# Design review: a four-helix minibinder against a DUF6292 domain

The surface covered here is a mix of strands and loops: small and greasy residues sit in the middle, with acidic side chains scattered around them. It belongs to a DUF6292 domain-containing protein from Pseudonocardiaceae, and the sequence below may be only one domain of that protein. The binder is a 69-residue minibinder with four helices. Everything reported here, structures and binding outcomes alike, was computed from modelled complexes of the two proteins, and none of it was measured.

Target sequence: MDADTTDDLSRGLAAYVHAVAKALDVPVEGTTCEVSDTATAYLALATRLANYPDHDLMLVWSEQHGWEAAVETEPGVVTEVIAYFGDEPLPEPGQVLAFVRAIVEGRHWGGSRPTFSTVDNRRELAARSSRYITGRDSDT

Starting binder sequence: SRIEIVRRLLEKNPDEQTEPYREMFDYYVSNLDSLSEEERRRFRFFLRALPGFFYMRGGESPEFREYLQ

A model of the two together, with the target as the first chain:
Amino acid sequence: MDADTTDDLSRGLAAYVHAVAKALDVPVEGTTCEVSDTATAYLALATRLANYPDHDLMLVWSEQHGWEAAVETEPGVVTEVIAYFGDEPLPEPGQVLAFVRAIVEGRHWGGSRPTFSTVDNRRELAARSSRYITGRDSDT
Amino acid sequence: SRIEIVRRLLEKNPDEQTEPYREMFDYYVSNLDSLSEEERRRFRFFLRALPGFFYMRGGESPEFREYLQ
């Protein structure tokens, strides 16, 4: 059972993150995902913040906290978390785009860091993300 | 360089989940002189995402920290 849920989440999360990347005009090469003891993802963003001109901007995702926007000073080292998406672990790709646009434009995106339950949560995450697996890639 | 950073991270951390990224890295490096402009764009994104992958996996290992310095 747990191995099947992990495999389902691995496929669904990757497809979801790719859909988010597509909405942000980021190639799949700019994304990574891993499902193990934890589930995480990374998404490199093309645009930098005006007040951090020397730092790359990225999105990070975790099953515990959802999407966060952050800047780095060294490859893979988060220097500062800029904003948290909020109380939705799998927002629609268009909502993530709106989040990134607000941050890049210097607008406030309020909210504290959420904490989602990780007990039994993976089945729901796998089910919700699975709709991204079959959509665009399978259609003509 | 980011190419060298990524090479070292992949060499130090071989496992089943990193294998697809290693194959992608080898493809880009082996074909570096002949990449199209779009392929070069995708590779630049890849070179940012791979260190991010290892950061999300385990944060700061001694090898990862020393390499960044």

On the target, the covered strands include Thr31 to Val35, Thr40 to Tyr42 and Ala44, with Leu57, Val60, Glu72, Glu74 and Val77 nearby. Loops add Asp25 to Pro27, Glu29, Gly30, Ala46, Asp56 and Pro75. The binder's helix 3 supplies most of the contacts. Its Phe45 sits among target residues Val26, Pro27, Gly30, Ala44 and Ala46, its Phe53 lies against Thr32, Cys33 and Glu34, and its arginines face the target's acids. Helices 1, 2 and 4 touch the edges. This starting design was the first baseline.

## Trial 1: R48K

Arg48 of the binder, on helix 3, formed a salt bridge with target Asp56, hydrogen-bonded to the backbone of Leu45 and Leu57, and lay against Ala44. The mutation put lysine there.

With R48K, the binder was expected to bind less tightly than the baseline, which stayed in place. Lys48 still touched Ala44 and Asp56 and kept the bond to the Leu45 backbone, but the salt bridge and the Leu57 bond were gone. Lysine keeps the positive charge but has fewer hydrogen-bonding groups than arginine, which probably explains the loss.

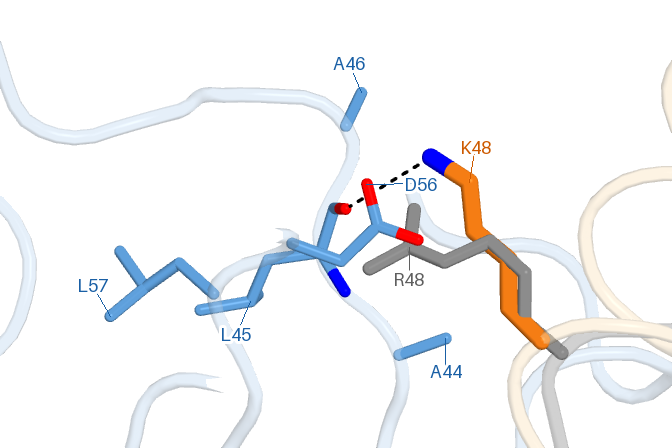
Close-up of R48K, with the old side chain in gray, the new one in orange and target residues Ala44, Leu45, Ala46, Asp56 and Leu57 in blue. Here and below, any dashes link polar atoms that lie close in one sampled model; the description keeps to bonds found in a majority of the models.

## Trial 2: R48Y

The same arginine, with the same contacts to Asp56, Ala44 and the Leu45 and Leu57 backbone, was replaced by tyrosine.

The binder carrying R48Y was predicted to underperform the baseline by a wide margin, so the baseline stood. Tyr48 touched only Asp56. On helix 2, binder Tyr21 lost its bond to the Cys33 backbone and Tyr28 lost its contacts with Glu29. A likely reason is that tyrosine has no positive charge to pair with Asp56.

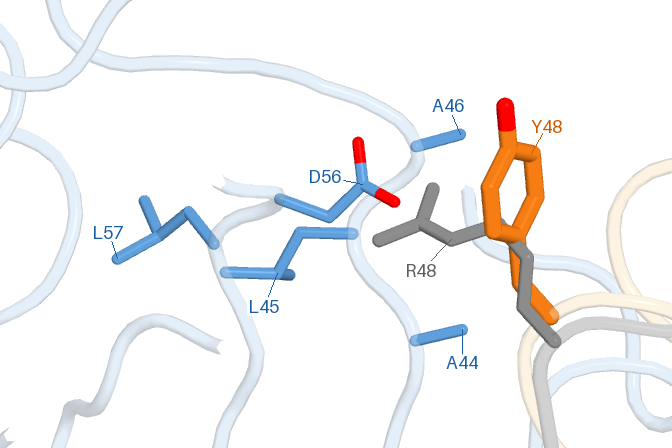
Close-up of R48Y beside target residues Ala44, Leu45, Ala46, Asp56 and Leu57.

## Trial 3: R2N, Y28L, F53V and F64Y

Four mutations came together. Arg2, on helix 1, bridged to target Asp56 and Glu72 and touched Pro75. Tyr28, on helix 2, hydrogen-bonded to Glu29. Phe53, on helix 3, covered Thr32, Cys33 and Glu34, and Phe64, on helix 4, touched Val77.

Flag on R2N, Y28L, F53V and F64Y: a possible affinity loss, by prediction, and the baseline was kept. Asn2 held only Pro75, Val53 reached only Thr32, and Leu28 and Tyr64 made no lasting contact with the target. The set gave up charge at position 2 and aromatic bulk at position 53, either of which could have hurt; the trial cannot separate them.

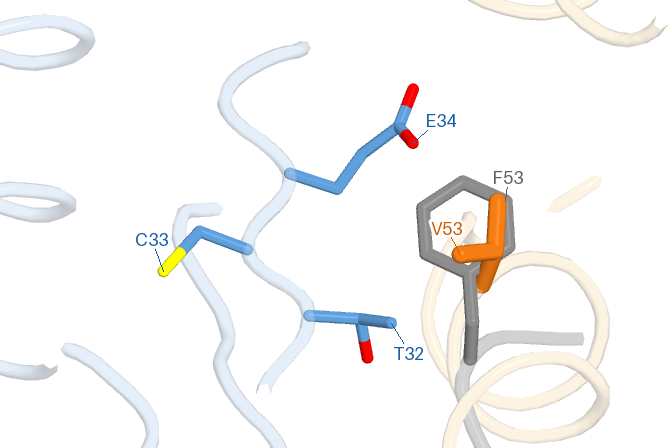
Close-up of F53V beside target residues Thr32, Cys33 and Glu34.

## Trial 4: G52R, F53Q, Y55F and F64A

Gly52 of the binder only grazed target Tyr42 and Gly76. Phe53 covered Thr32, Cys33 and Glu34, Tyr55 lay on Gly76, Val77 and Val78, and Phe64 touched Val77. All four were changed at once.

With G52R, F53Q, Y55F and F64A, the binder was expected to bind less tightly, and the baseline did not change. Arg52 did gain a salt bridge with Glu72 and contacts with Tyr42 and Met58. Against that, Gln53 kept only Thr32, Phe55 had just slight contact, Ala64 had none, and Arg2 lost both Glu72 and Pro75. The new salt bridge probably did not make up for the lost contacts elsewhere.

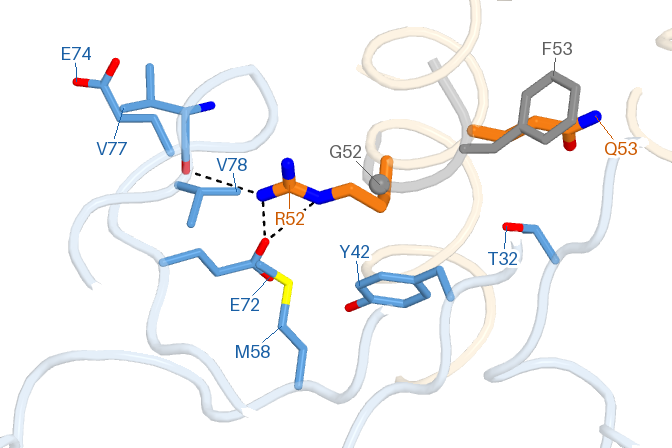
Close-up of G52R and F53Q beside target residues Thr32, Tyr42, Met58, Glu72, Glu74, Val77 and Val78.

## Trial 5: Y28M, F45Y, F53Y and F64H

Here Tyr28 (bonded to target Glu29), Phe45 (among Val26, Pro27, Gly30, Ala44 and Ala46), Phe53 (on Thr32, Cys33 and Glu34) and Phe64 (on Val77) were replaced together.

The binder carrying Y28M, F45Y, F53Y and F64H was predicted to underperform the baseline, which remained. Tyr45 kept most of its neighbors but lost Ala46. Tyr53 kept only Thr32, while Met28 and His64 made no steady contact. Adding a polar hydroxyl to phenylalanines in greasy surroundings may have cost something, though the other two mutations could be to blame as well.

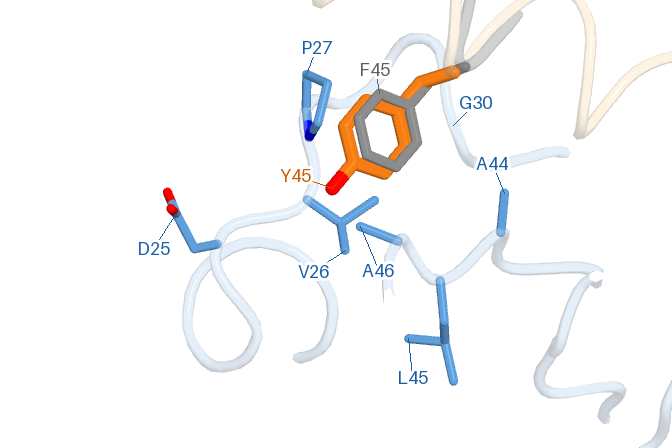
Close-up of F45Y beside target residues Asp25, Val26, Pro27, Gly30, Ala44, Leu45 and Ala46.

## Trial 6: R48L

Arg48, with its salt bridge to target Asp56 and its bonds to the Leu45 and Leu57 backbone, was changed to leucine.

Flag on R48L: a possible affinity loss in the predictions, so the baseline was retained. Leu48 lay against Ala46 and Asp56 but made no polar contact. Contacts from binder Tyr28 and Phe46 to Glu29 also disappeared. An uncharged, greasy side chain is a poor partner for an aspartate, which is the probable cause.

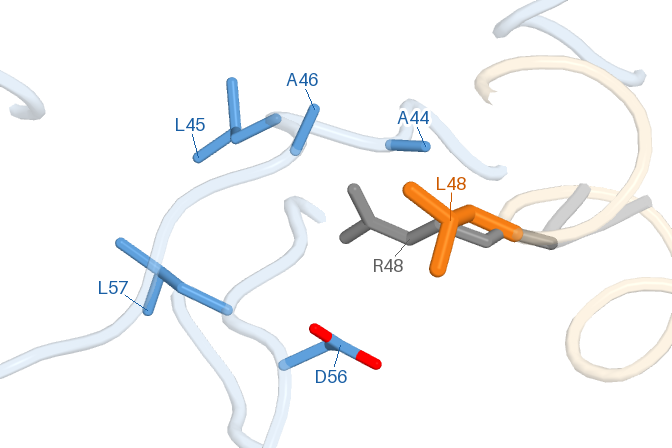
Close-up of R48L beside target residues Ala44, Leu45, Ala46, Asp56 and Leu57.

## Trial 7: R48H

The same arginine, again starting from its full set of contacts with Asp56, Ala44 and the Leu45 and Leu57 backbone, became histidine.

With R48H, the binder was expected to bind less tightly than the baseline, which was unchanged. His48 hydrogen-bonded to Asp56 but lost Ala44 and both backbone bonds. Histidine is smaller than arginine and often uncharged, so it probably replaces only part of what was there.

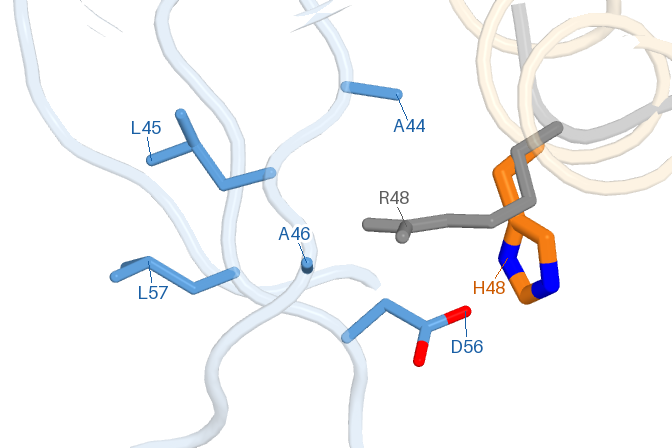
Close-up of R48H beside target residues Ala44, Leu45, Ala46, Asp56 and Leu57.

## Trial 8: L50A

Leu50, on helix 3, had only a glancing contact with target Thr32. The mutation trimmed it to alanine.

The binder carrying L50A was predicted to fall far short of the baseline, which held. Ala50 had no steady contact, and Arg2, Gln17 and Tyr21 lost contacts with Pro75, Glu34 and the Cys33 backbone. Phe45 and Met56 picked up new ones. So large a drop is not explained by what Leu50 itself touched; its greasy bulk may matter within the binder, but the contacts cannot show that.

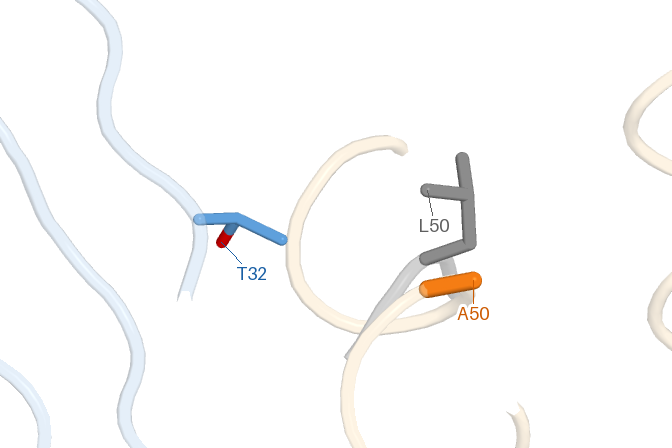
Close-up of L50A beside target residue Thr32.

## Trial 9: Y21P, R48K, F53L and R57K

Tyr21, on helix 2, touched target Thr32 and bonded to the Cys33 backbone. Arg48 held Asp56 and the Leu45 and Leu57 backbone, Phe53 covered Thr32, Cys33 and Glu34, and Arg57 bridged to Glu34. All four were replaced.

Flag on Y21P, R48K, F53L and R57K: a possible affinity loss, as predicted, with the baseline carried on. Lys48 this time kept the Asp56 salt bridge, and its backbone bonded to Tyr42, but the Leu57 bond was missing. Pro21 lost the target, while Leu53 and Lys57 had only faint contact. The shared result fits the loss of aromatic and polar contacts around Thr32 to Glu34, without singling out one mutation.

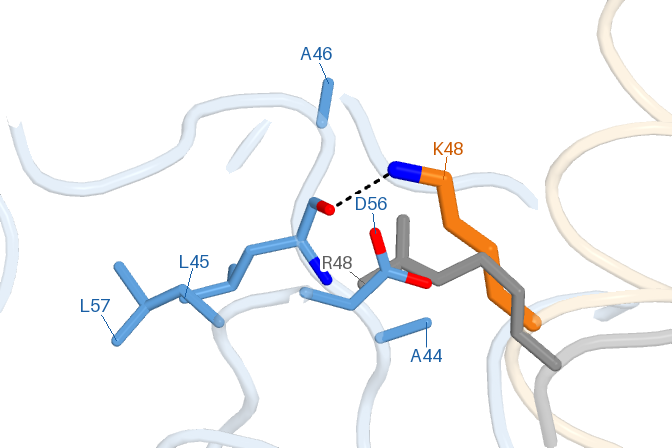
Close-up of R48K beside target residues Ala44, Leu45, Ala46, Asp56 and Leu57.

## Trial 10: Q17K, Y21K, M24Q and M56L

Gln17, in a loop, touched target Glu34 and bonded to the Val35 backbone. Tyr21 contacted Thr32 and the Cys33 backbone, Met24 lay on Glu29, and Met56 sat on Thr40 and Val60.

With Q17K, Y21K, M24Q and M56L, the binder was expected to bind less tightly, and the baseline stayed put. Leu56 settled against Thr40, Ala41 and Tyr42. Lys17 and Gln24 had only light contact, Lys21 had none, and Tyr28 lost Glu29. The weakened helix 2 edge is the likelier source of the loss, but the set was not taken apart.

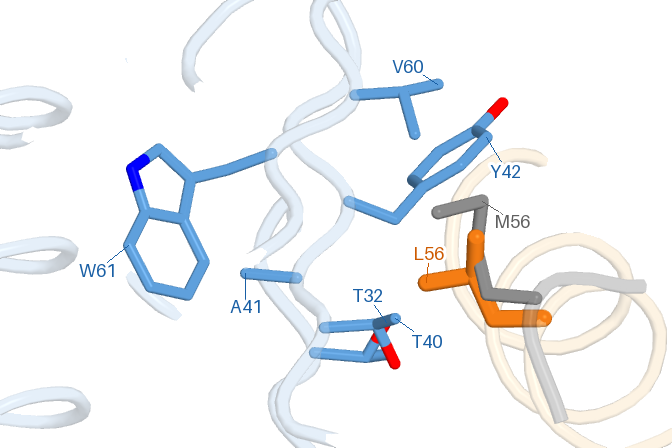
Close-up of M56L beside target residues Thr32, Thr40, Ala41, Tyr42, Val60 and Trp61.

## Trial 11: I5M, F46T, F53I and Y55T

Ile5 touched target Pro75, Phe46 lay on Glu29, Phe53 covered Thr32, Cys33 and Glu34, and Tyr55 lay on Gly76, Val77 and Val78. These four changed together.

The binder carrying I5M, F46T, F53I and Y55T was predicted to underperform the baseline heavily, and the baseline survived. Ile53 kept only Thr32. Thr55 bonded to the Gly76 backbone but lost the valines, Thr46 was left with a backbone-to-backbone bond to Glu29, and Met5 had little contact. Two aromatic rings were swapped for small threonines and a third for isoleucine, so lost greasy area is a reasonable suspect.

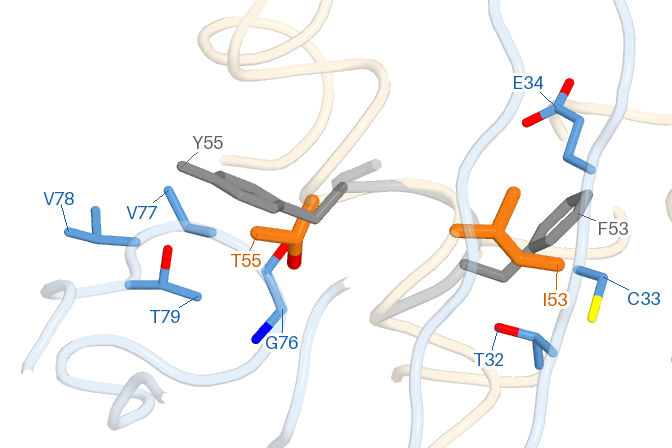
Close-up of F53I and Y55T beside target residues Thr32, Cys33, Glu34, Gly76, Val77, Val78 and Thr79.

## Trial 12: R2M, F45V, P51Y and Y55T

Arg2 bridged to target Asp56 and Glu72, Phe45 sat among Val26, Pro27, Gly30, Ala44 and Ala46, Pro51 grazed Pro75 and Gly76, and Tyr55 lay on Gly76, Val77 and Val78.

Flag on R2M, F45V, P51Y and Y55T: a possible large affinity loss, again a prediction, and the baseline was not replaced. Val45 touched only Glu29 and Gly30, Met2 had no steady contact, and Thr55 had little. Tyr51 gained a bond to the Gly76 backbone. The loss of a charge and of aromatic bulk together probably outweighed that gain.

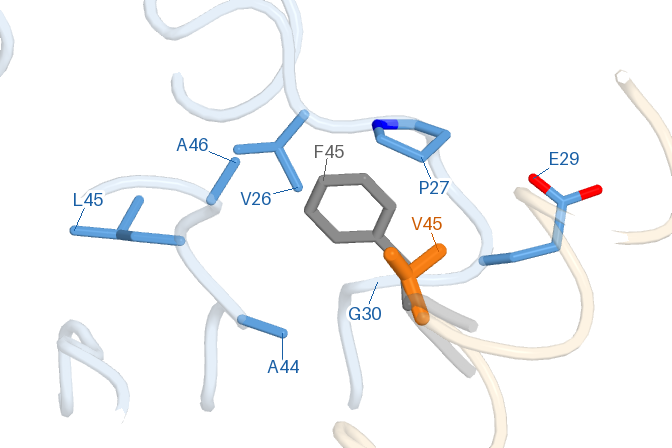
Close-up of F45V beside target residues Val26, Pro27, Glu29, Gly30, Ala44, Leu45 and Ala46.

## Trial 13: E38D, P51I, M56L and F64I

Glu38, on helix 3, did not touch the target. Pro51 grazed target Pro75 and Gly76, Met56 sat on Thr40 and Val60, and Phe64 touched Val77.

With E38D, P51I, M56L and F64I, the binder was expected to bind more tightly, and all four mutations were carried into a new baseline. Ile51 lay firmly on Pro75, and Leu56 on Tyr42 and Val60. Asp38 and Ile64 made no steady contact. Arg48 added a salt bridge with Glu72, which Arg2 had lost, while Tyr28 lost its bond to Glu29. Better greasy contact at positions 51 and 56 may have helped, but no single mutation can be credited.

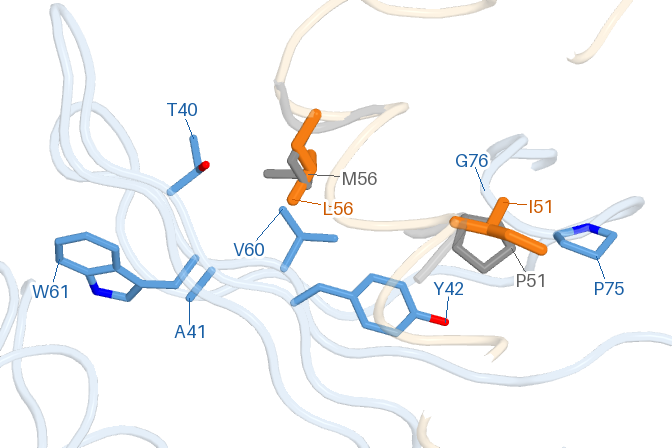
Close-up of P51I and M56L beside target residues Thr40, Ala41, Tyr42, Val60, Trp61, Pro75 and Gly76.

## Trial 14: S61T

Ser61, in the loop before helix 4, made no target contact. It was changed to threonine, alone.

The binder carrying S61T was predicted to outperform the baseline, and it became the next one. Thr61 did not touch the target either. The one gain was nearby, where binder Leu68 now reached Val77. The contacts do not explain how the extra methyl group would bring this about.

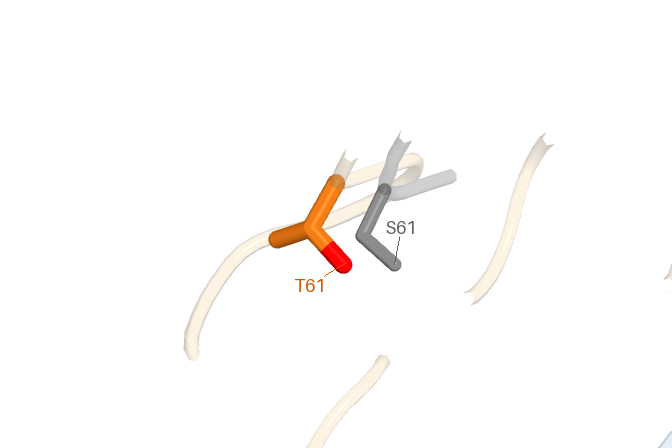
Close-up of S61T, with no target residue close enough to be drawn.

## Trial 15: L56Q

Leu56, introduced in trial 13, lay against target Tyr42 and Val60. Glutamine replaced it.

Flag on L56Q: a possible affinity loss, by prediction, so the S61T baseline remained. Gln56 bonded to the Ala41 backbone but lost Tyr42 and Val60. Tyr28 regained Glu29, while Arg2 lost Pro75. A polar side chain probably suits this greasy patch less well than leucine.

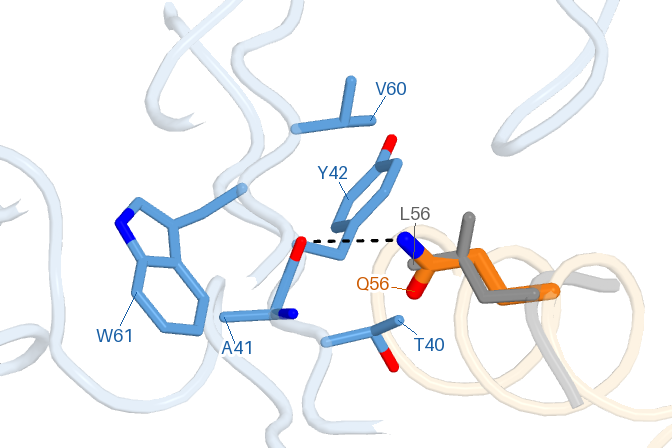
Close-up of L56Q beside target residues Thr40, Ala41, Tyr42, Val60 and Trp61.

## Trial 16: Q17K, Y21L, E23R and G58L

Gln17 touched target Glu34 and bonded to the Val35 backbone, and Tyr21 lay on Thr32. Glu23 and Gly58 did not touch the target.

With Q17K, Y21L, E23R and G58L, the binder was expected to bind less tightly, and the baseline held. Lys17 bonded to the Cys33 backbone instead, and Leu21, Arg23 and Leu58 had no steady contact. Arg48 also lost its salt bridge with Glu72. Lost contacts at 17 and 21 may be responsible, though the other two mutations cannot be ruled out.

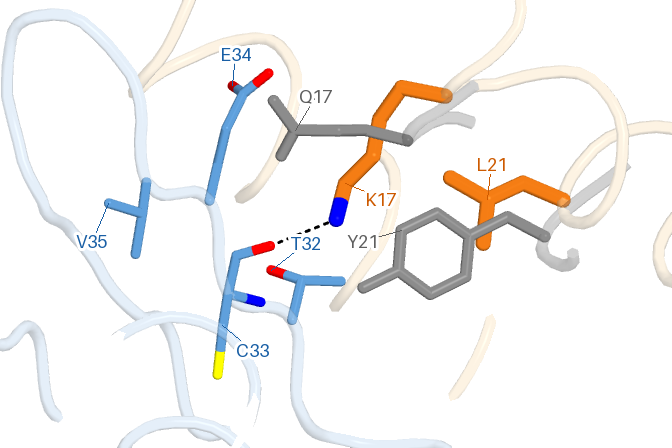
Close-up of Q17K and Y21L beside target residues Thr32, Cys33, Glu34 and Val35.

## Trial 17: F45A

Phe45 now sat among target Pro27, Gly30, Ala44 and Ala46. Alanine replaced it, alone.

The binder carrying F45A was predicted to underperform the baseline, which was left as it stood. Ala45 only grazed Pro27, Glu29, Gly30 and Ala44, and Leu56 lost Tyr42. The small side chain probably leaves much of this greasy pocket unfilled.

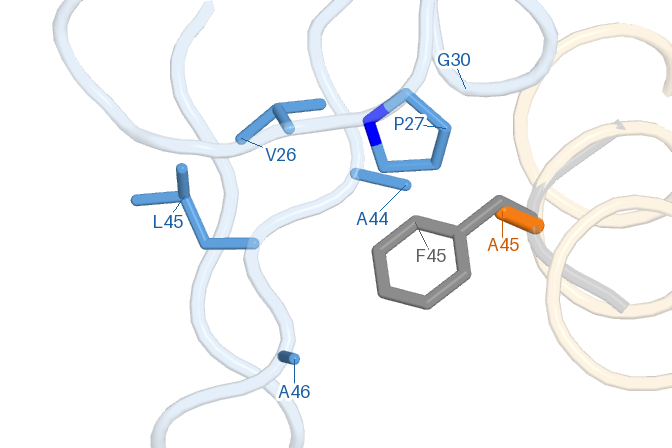
Close-up of F45A beside target residues Val26, Pro27, Gly30, Ala44, Leu45 and Ala46.

## The design that came out ahead

The best design was the one from trial 14. It differs from the start by E38D, P51I, M56L, S61T and F64I, and is predicted to bind better than the start.

Final binder sequence: SRIEIVRRLLEKNPDEQTEPYREMFDYYVSNLDSLSEDERRRFRFFLRALIGFFYLRGGETPEIREYLQ

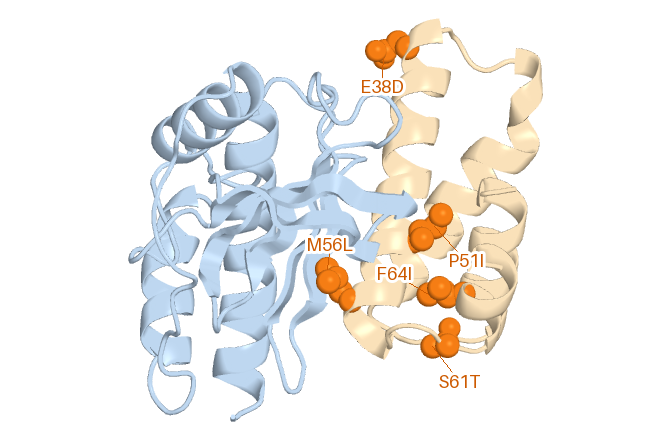
The whole final complex, with the target in pale blue, the binder in pale orange and the side chains that differ from the start as orange spheres.

## What this target wants from a binder

The predictions favor an arginine at position 48, facing target Asp56 and the Leu45 and Leu57 backbone. Lysine, tyrosine, leucine and histidine each ranked worse there on their own, so neither charge nor bulk alone seems to be enough.

They also favor a large greasy side chain at 45, among Pro27, Gly30, Ala44 and Ala46. Alanine alone did worse, and tyrosine and valine did worse in combinations. Position 56 wants something greasy against Tyr42 and Val60: glutamine alone lost ground, while leucine appeared in one losing set and one winning set. Leucine at 50 should be left alone, even though its target contact is slight.

Other lessons are less certain, because the mutations came in groups. Phenylalanine at 53 is the safe choice beside Thr32, Cys33 and Glu34, since all five replacements sat in losing sets and lost contact there. Keeping Arg2, Gln17, Tyr21 and Tyr55 is prudent for the same kind of reason. Isoleucine at 51 looks promising against Pro75. The direct contact of Phe64 with Val77 seems dispensable, since the winning set gave it up.

What to avoid, then, is trimming the greasy side chains of helix 3, or trading its central arginine for a partial substitute. S61T is a reminder that a residue making no target contact can still shift the prediction.